# Notebook: a nanobody against immunity protein 53

## The target surface under the binder

The target is immunity protein 53 from Bacteroidota, possibly one domain of a longer protein. Immunity proteins generally protect bacteria from toxins.

Target sequence: MKKITVKEPITGETLVLLGQPEDYNGSQGWRIITPEKDSFVMIEQDGTWQVVDDEIHPEIVEAIGKALRTYARYNSLS

The binder is a nanobody, a single antibody domain that reaches its target mainly through three loops, CDR1, CDR2 and CDR3. Residues are numbered sequentially along each chain, not by an antibody scheme.

Starting binder sequence: EVQLVESGGGVVQPGGSLRLSCVASRILTDDSSMAWYRQTPGNQRDWLATIGSGNKLTYADSVKGRFTVSRDNAKNTVYLQMNSLRPEDTALYYCRDIFKSYWGQGTLVTVSS

Structure prediction before any mutation:
């Protein structure tokens, strides 16, 4: 798992999440795990990040996606 | 699916107090992060206060010292105690899960003489 540190876009508070590469219907995705141990899957499609199995605030999805962008690309090439 | 129900709003005179409640449809724990927002017509929702993991409390400068956030996990409820209310506090008040993009209908607070 990868520790992901994200600044909450509205409050500026630091959030610490865990990320794990996960296949979603044949595509490379990321399972994001919150401090509450809840989780959701993000995929990058056409330059934008989407959550495929939950309804997550778009602003936090974008912030997480920026933190993942380099790692998502490198992990999918391994 | 998470649902949030805000209540406790009403009409109050300047200098008065109200306590708002937000009941979640899920189990809240000390690791849950919940926030209060308010909205006036034609504006975006403004952040007011957060109760975060480990019960860490943070407040926007506009309400610090007047508003207090707390929670009762046994009741799946977050509270906003509002004191020293001013006419500019008139708004529709919402609670929010930091992650889940659900909004309740809100509870209306009107501060007027």
């Amino acid at each position: 798992m990868k520790k992901i540190t994200v600044k909450e876009p509205i409050t500026g508070e630091t959030l610490v999440l865990l990320g794990q590469p996960e296949d979603y219907n044949g595509s490379q995705g990321w399972r994001i795990i919150t401090p509450e141990k809840d989780s959701f899957v993000m995929i990058e499609q056409d330059g934008t990040w989407q959550v495929v199995d939950d309804e997550i605030h778009p602003e936090i999805v974008e912030a997480i996606g920026k933190a993942l962008r380099t790692y998502a690309r490198y992990n999918s090439l391994s | 699916e998470v649902q949030l129900v805000e209540s406790g709003g009403g009409v109050v005179q300047p200098g008065g107090s109200l306590r708002l409640s937000c009941v979640a449809s899920r189990i809240l724990t000390d690791d849950s992060s919940m926030a209060w927002y308010r909205q006036t017509p034609g504006n975006q929702r403004d952040w007011l206060a957060t109760i975060g993991s480990g019960n860490k409390l943070t407040y926007a400068d506009s309400v610090k010292g007047r508003f207090t956030v707390s929670r009762d996990n046994a009741k799946n409820t977050v509270y906003l105690q509002m004191n020293s209310l001013r006419p500019e506090d008139t708004a529709l008040y919402y609670c929010r899960d930091i992650f889940k993009s659900y909004w309740g209908q809100g509870t209306l607070v009107t501060v007027s003489s």

Both the structures and the binding verdicts here are computed by a structure prediction model; nothing was measured in the lab.

The binder covers a surface of mixed character. Target residues L15, L17, T34, P35 and I60 form a largely greasy patch, filled by F99 of the binder's CDR3. Acids surround it: E8 and E59 pair with binder R96, D38 and D54 with K100, and E36 with R26 of CDR1. Target H57 lies in the middle, touched by much of CDR3. At another edge, target I10, T11 and E13 face CDR2 and the framework residue W47.

Each trial below is compared with the current lead, which at first is the starting binder.

## CDR3 at the greasy patch and its acidic rim

Trial 1 is T29V/I98G, one swap in CDR1 and one in CDR3. The calculation strongly disfavors the pair, and the lead stays. T29 only grazes target E36, while I98 makes light contact with E8, L15, H57 and I60. The model finds no reliable placement for the variant, so its new contacts cannot be read. Glycine has no side chain to replace isoleucine's greasy one, which may contribute, but the swaps are not separated.

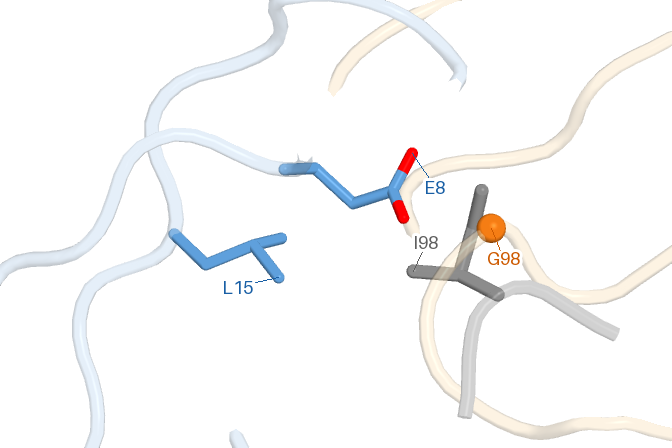
Close-up of I98G near target E8 and L15, with the old side chain in gray, the new one in orange and the target's residues in blue. Each close-up shows one of several predicted models, with close polar atoms joined by dashes; the text goes by what most predictions agree on, which may be fewer bonds.

Trial 2 is T50K/F99Q, in CDR2 and CDR3. It is predicted to bind far worse, so the lead is kept. T50 has slight contact with target T11 and E13; F99 fills the greasy patch, and its backbone hydrogen-bonds with the backbone of H57. Again the variant has no dependable pose. Glutamine is polar and probably suits that patch poorly, though lysine at 50 could also matter.

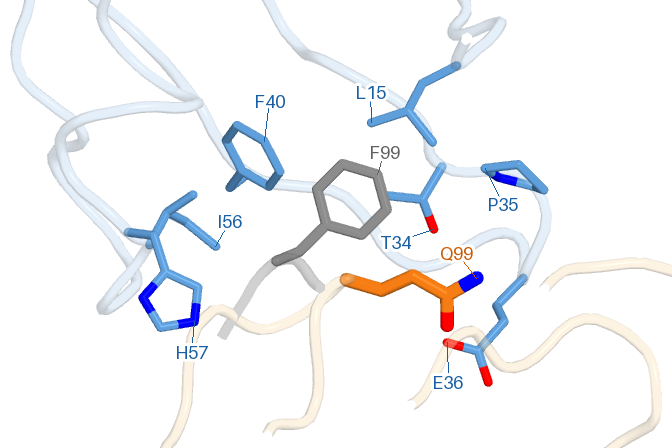
Close-up of F99Q, laid onto the earlier design's pose, with target L15, T34, P35, E36, F40, I56 and H57.

Trial 3 is I98F/K100H, two swaps in CDR3. Predicted binding is greatly reduced, and the lead does not change. K100 forms salt bridges with target D38 and D54, and its backbone hydrogen-bonds to H57. Histidine usually carries little charge at neutral pH, so it may be a weaker partner for two acids. The larger ring at 98 is a second possible cause, and without a trusted pose the two cannot be told apart.

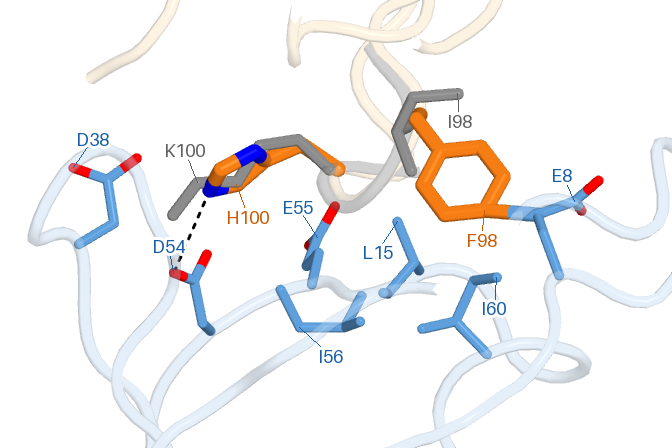
Close-up of I98F and K100H, with target E8, L15, D38, D54, E55, I56 and I60.

Trial 4 is T29S/K100R, joining a small CDR1 swap to a change at the lysine beside D38 and D54. The calculation rejects it by a wide margin; the lead stands. Arginine keeps the positive charge, so charge alone does not account for the result. Arginine's bulkier end group may fit less well, but no confident model of the variant exists to show it, and T29S remains a possible contributor.

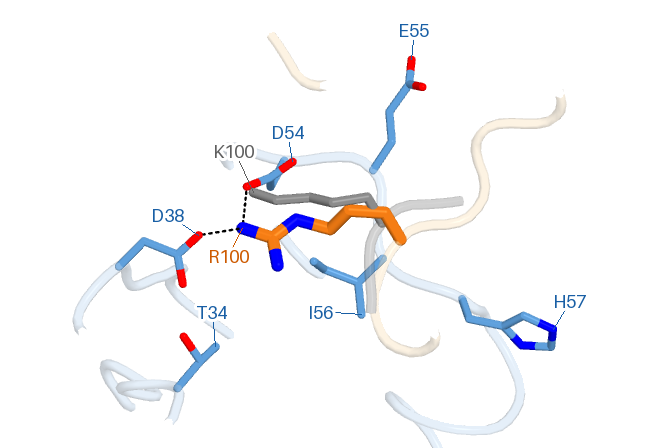
Close-up of K100R, with target T34, D38, D54, E55, I56 and H57.

Trial 5 is R96Y, a single swap in CDR3. The modelled interaction becomes much weaker, and the lead is retained. R96 has salt bridges with target E8 and E59, and it both hydrogen-bonds to and packs against H57. Tyrosine brings an aromatic ring but no positive charge, so the unpaired acids are a likely cost in this version of the binder. The variant's own contacts stay unknown, because its pose is not reliable.

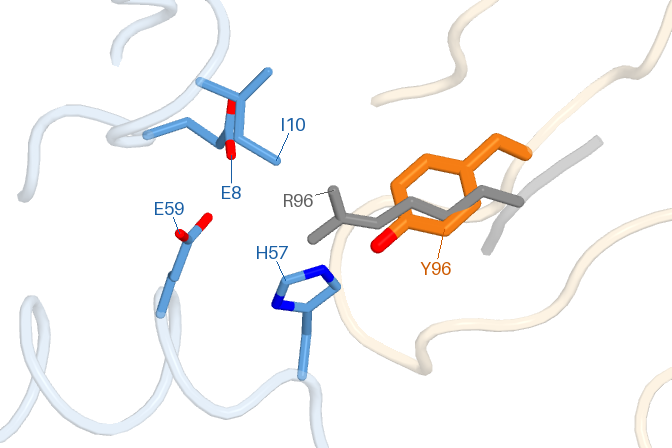
Close-up of R96Y, with target E8, I10, H57 and E59.

Trial 6 is F99G, again in CDR3 but now alone. It is predicted to weaken binding severely, leaving the lead as it was. Here the effect belongs to position 99: glycine removes the whole side chain that covers target L15, L17, T34, P35 and I60. The loss of that greasy, aromatic bulk is the simplest explanation, even though the model offers no firm placement of the variant.

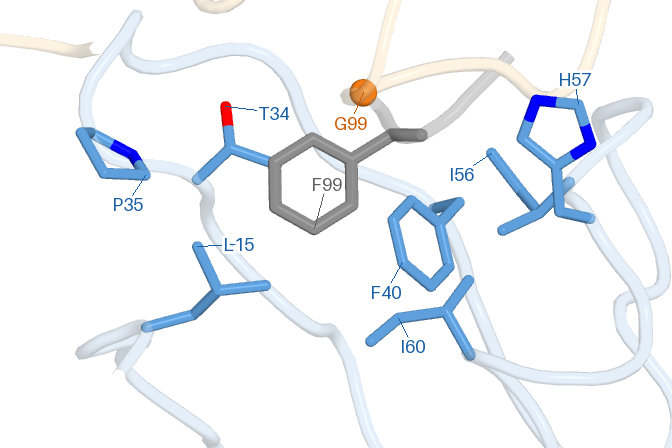
Close-up of F99G, laid onto the earlier design's pose, with target L15, T34, P35, F40, I56, H57 and I60.

## CDR1 at P35 and E36, and the end of CDR3

Trial 7 is D31S, a single swap in CDR1. Predicted binding is reduced, so D31 stays in the lead. The aspartate lies against target P35 and E36, and the serine lies against the same two residues. Removing an acid from beside the acidic E36 might have been expected to help; it does not, and the contacts do not say why.

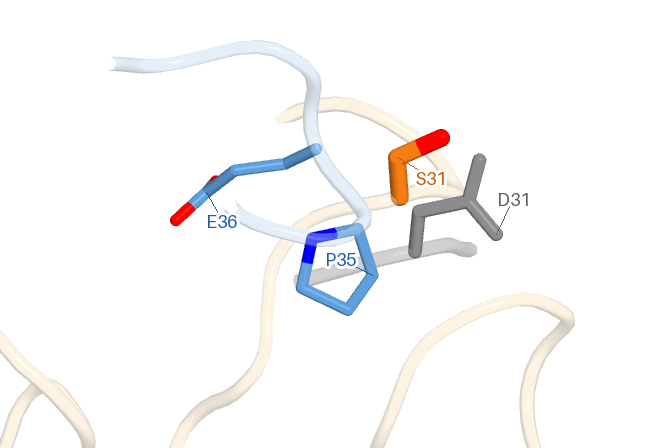
Close-up of D31S, with target P35 and E36.

Trial 8 is R26N/S32Y, two CDR1 swaps around target E36. The calculation strongly disfavors them, and the lead is unchanged. R26 has a salt bridge with E36, and S32 hydrogen-bonds to the same glutamate. Asparagine is neutral, so the charge pair must go, a probable part of the loss. Tyrosine is also far larger than serine, and with no settled pose the two effects stay entangled.

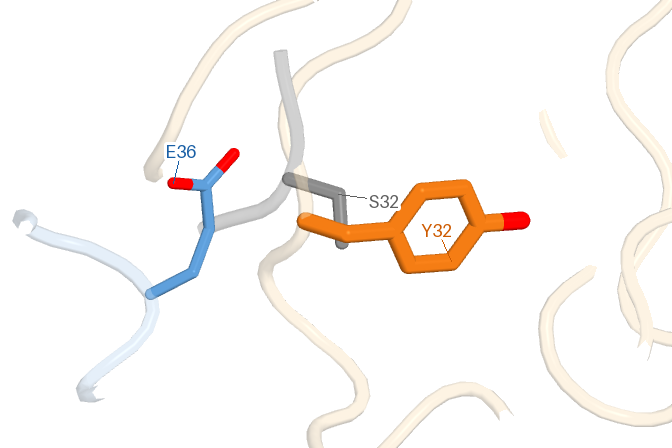
Close-up of S32Y, with target E36.

Trial 9 is Y102V, near the end of CDR3. Predicted binding is about the same, and the lead keeps its tyrosine. Y102 has only light contact with target D54, E55 and H57, while V102 has no lasting contact with the target at all. The tyrosine's side chain therefore seems to add little here.

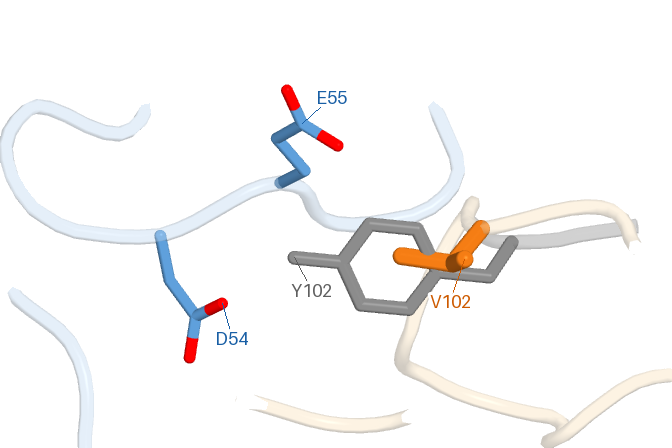
Close-up of Y102V, with target D54 and E55.

Trial 10 is T29S/S32D, both in CDR1. It is predicted to bind far worse, and the lead carries on as before. S32 hydrogen-bonds to target E36; aspartate would put a negative charge next to that glutamate, so repulsion is a reasonable suspicion. The model does not place the variant with confidence, and T29S is not tested apart from it.

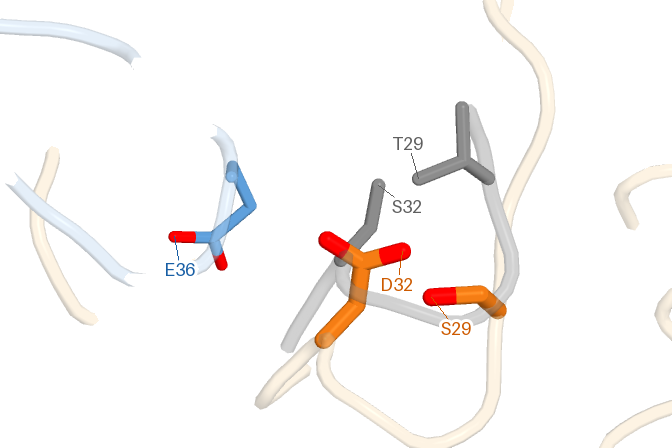
Close-up of T29S and S32D, with target E36.

## CDR2 at T11 and E13, and CDR1 at E36

Trial 11 is T50L, a single swap in CDR2. It is predicted to strengthen binding, and L50 enters the current lead. The threonine only skims target T11 and E13, whereas the leucine packs against E13. Its larger side chain probably covers more of this edge. Since nothing else changes, the gain belongs to position 50.

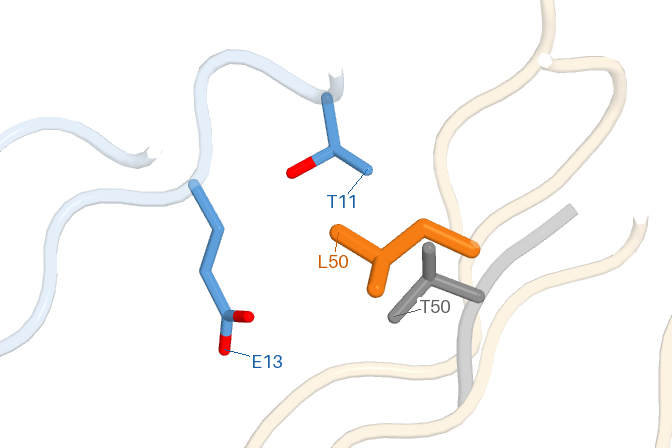
Close-up of T50L, with target T11 and E13.

Trial 12 is T29K/S32H, back in CDR1. The modelled interaction gets far weaker, and the lead holds. This time the variant's contacts can be read. K29 finds no stable partner on the target. H32 packs against E36 but lacks serine's hydrogen bond, although the backbone of S33 gains one to E36. Elsewhere R26 loses its salt bridge with E36, D31 its packing on P35, and the backbone of S53 its hydrogen bond to E13. The lost charge pair is a likely cost, but neither swap can be blamed alone.

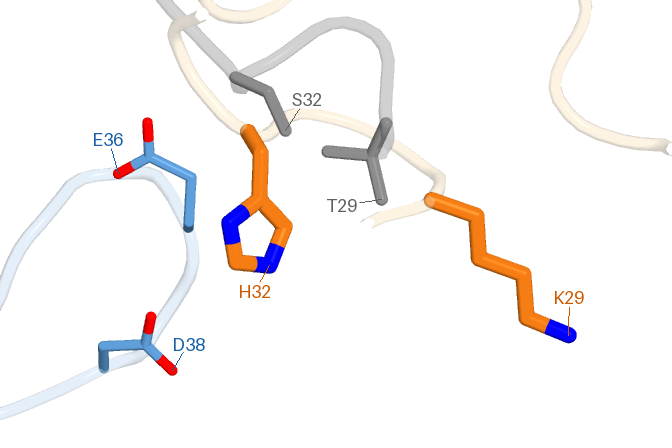
Close-up of T29K and S32H, with target E36 and D38.

## CDR3 along E55 to H57, with R26 and CDR2

Trial 13 is R26Y/S101N, in CDR1 and CDR3. Predicted binding falls sharply, and the lead stays put. Y26 has no steady contact where arginine paired with target E36. N101 keeps its backbone-to-backbone hydrogen bond with E55 but no longer packs on I56, and K100 loses its salt bridge with D54. Fewer charge pairs probably explain part of the drop; how it divides between the swaps is unknown.

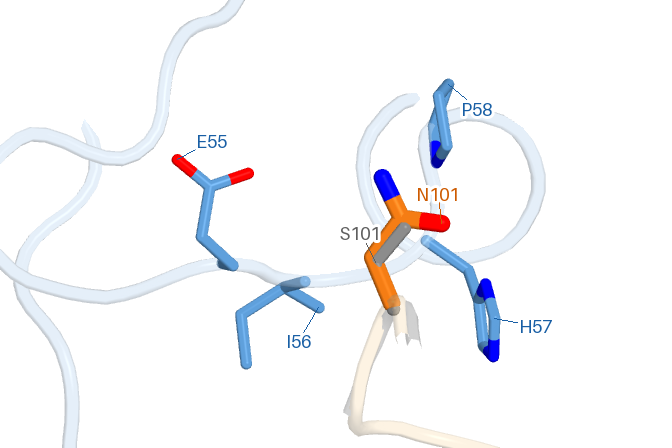
Close-up of S101N, with target E55, I56, H57 and P58.

Trial 14 is T58N/S101V, in CDR2 and CDR3. The calculation favors it, and both swaps join the lead. T58 has no steady contact, while the side chain of N58 hydrogen-bonds to the backbone of target T11. V101 keeps serine's contacts with E55, I56 and H57, including the backbone pairing. The new hydrogen bond is the visible gain, and valine's greasier surface may help beside I56, but the credit cannot be divided.

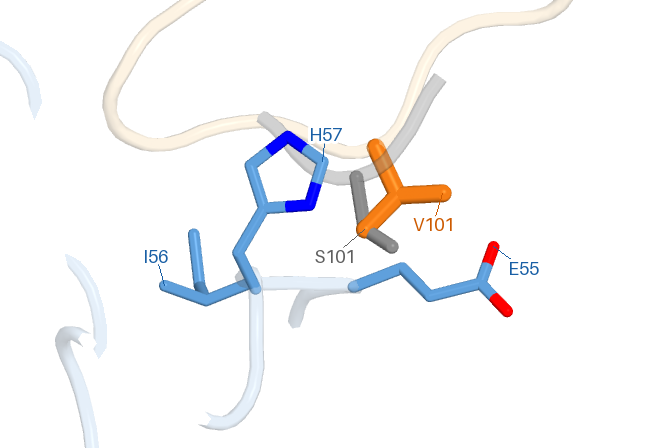
Close-up of S101V, with target E55, I56 and H57.

Trial 15 is S53A/V101I, in the same two loops. Predicted binding is essentially unchanged, so the lead keeps S53 and V101. Position 53 hydrogen-bonds to target E13 through its backbone, which alanine preserves. Isoleucine, greasy like valine, repeats valine's contacts with E55, I56 and H57. With the contacts alike, a level result is unsurprising.

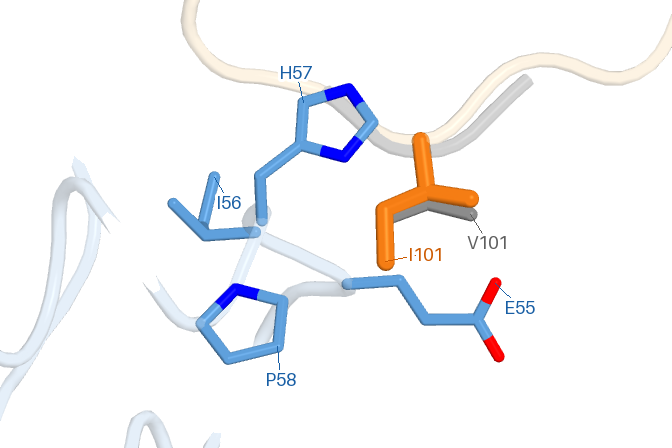
Close-up of V101I, with target E55, I56, H57 and P58.

## S33 and R96 in the middle, L50 and N58 at the edge

Trial 16 is S33F/R96Y, in CDR1 and CDR3. It is predicted to bind better, and both swaps enter the lead. S33 gives up a hydrogen bond to target E13, and F33 packs on E8 and L15 instead. R96 gives up its salt bridge with E59 and its hydrogen bond to H57, while Y96 packs on I10 and H57. R26 also gains a salt bridge with D38, and K56 packs on E13; D31, Y37 and L50 each lose a contact.

R96Y did badly alone in trial 5, so its value appears to depend on its surroundings. The two new aromatic rings may together repay the lost charge pair, but the lead has also changed at other positions since then.

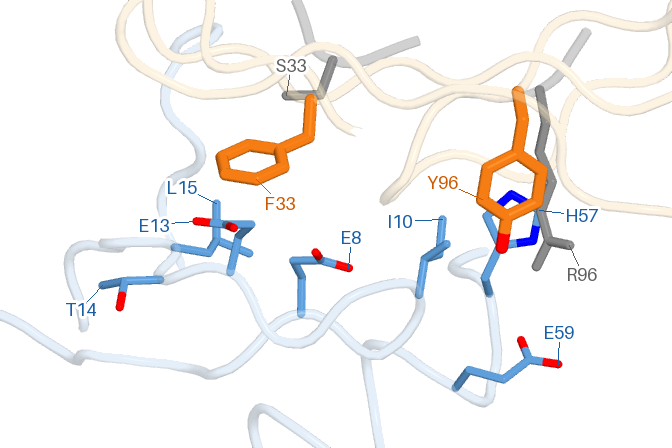
Close-up of S33F and R96Y, with target E8, I10, E13, T14, L15, H57 and E59.

Trial 17 is L50F/N58A, two swaps in CDR2. The calculation disfavors the pair, and the lead keeps L50 and N58. F50 touches more of the target than leucine does, reaching E8 and I10 as well as T11. A58 still packs on T11 but loses asparagine's hydrogen bond to E13. That lost polar contact may outweigh the wider packing, though the swaps are not isolated.

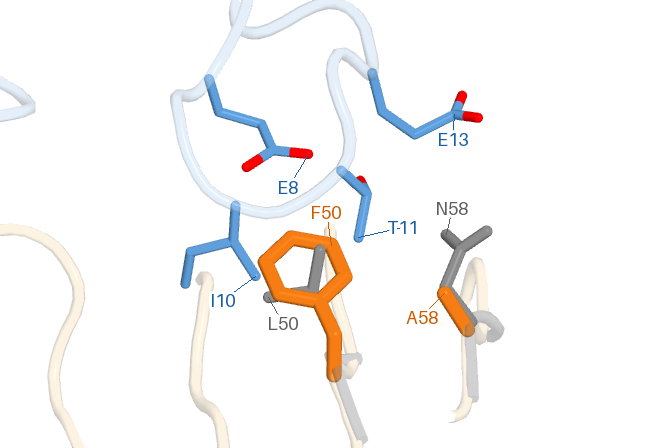
Close-up of L50F and N58A, with target E8, I10, T11 and E13.

## The whole interface

The best design overall is the lead from trial 16. It differs from the starting binder by S33F, T50L, T58N, R96Y and S101V, and is predicted to bind far better. Whether it binds in reality is unknown.

Final binder sequence: EVQLVESGGGVVQPGGSLRLSCVASRILTDDSFMAWYRQTPGNQRDWLALIGSGNKLNYADSVKGRFTVSRDNAKNTVYLQMNSLRPEDTALYYCYDIFKVYWGQGTLVTVSS

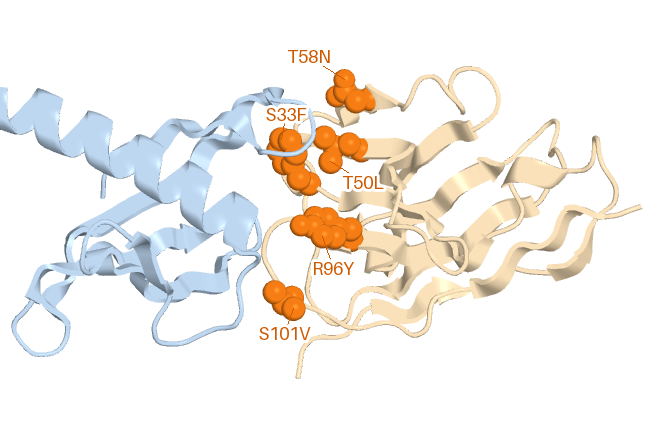
The whole final complex, with the target in pale blue, the binder in pale orange and the side chains that differ from the start as orange spheres.

## What this target wants from a binder

At the greasy patch of L15, L17, T34, P35, F40 and I60, the predictions favor a large aromatic side chain, supplied by F99. Removing it alone is very costly. I98, beside E8 and I60, is best left as a mid-sized greasy residue: glycine and phenylalanine both fare badly, though each was tried with another swap.

Near D38 and D54 the predictions favor lysine at 100, with the caution that histidine and arginine were tested only in pairs. Near E36 they favor a positive charge at 26 and a small serine at 32, while tyrosine, aspartate and histidine at 32 all came in unsuccessful pairs. D31 is also worth keeping, for reasons the contacts do not reveal.

At the T11 and E13 edge, leucine at 50 is the clearest gain. Asparagine at 58 looks useful for its hydrogen bonds, but was never tested alone. Beside I56, valine or isoleucine at 101 appears suitable, again with shared credit. Aromatic residues at 33 and 96 are favored together; tyrosine at 96 should not be assumed to work without its partner.

The predictions advise against polar or missing side chains at the greasy patch, extra negative charge beside E36, and giving up a charge pair or hydrogen bond without new contacts to repay it.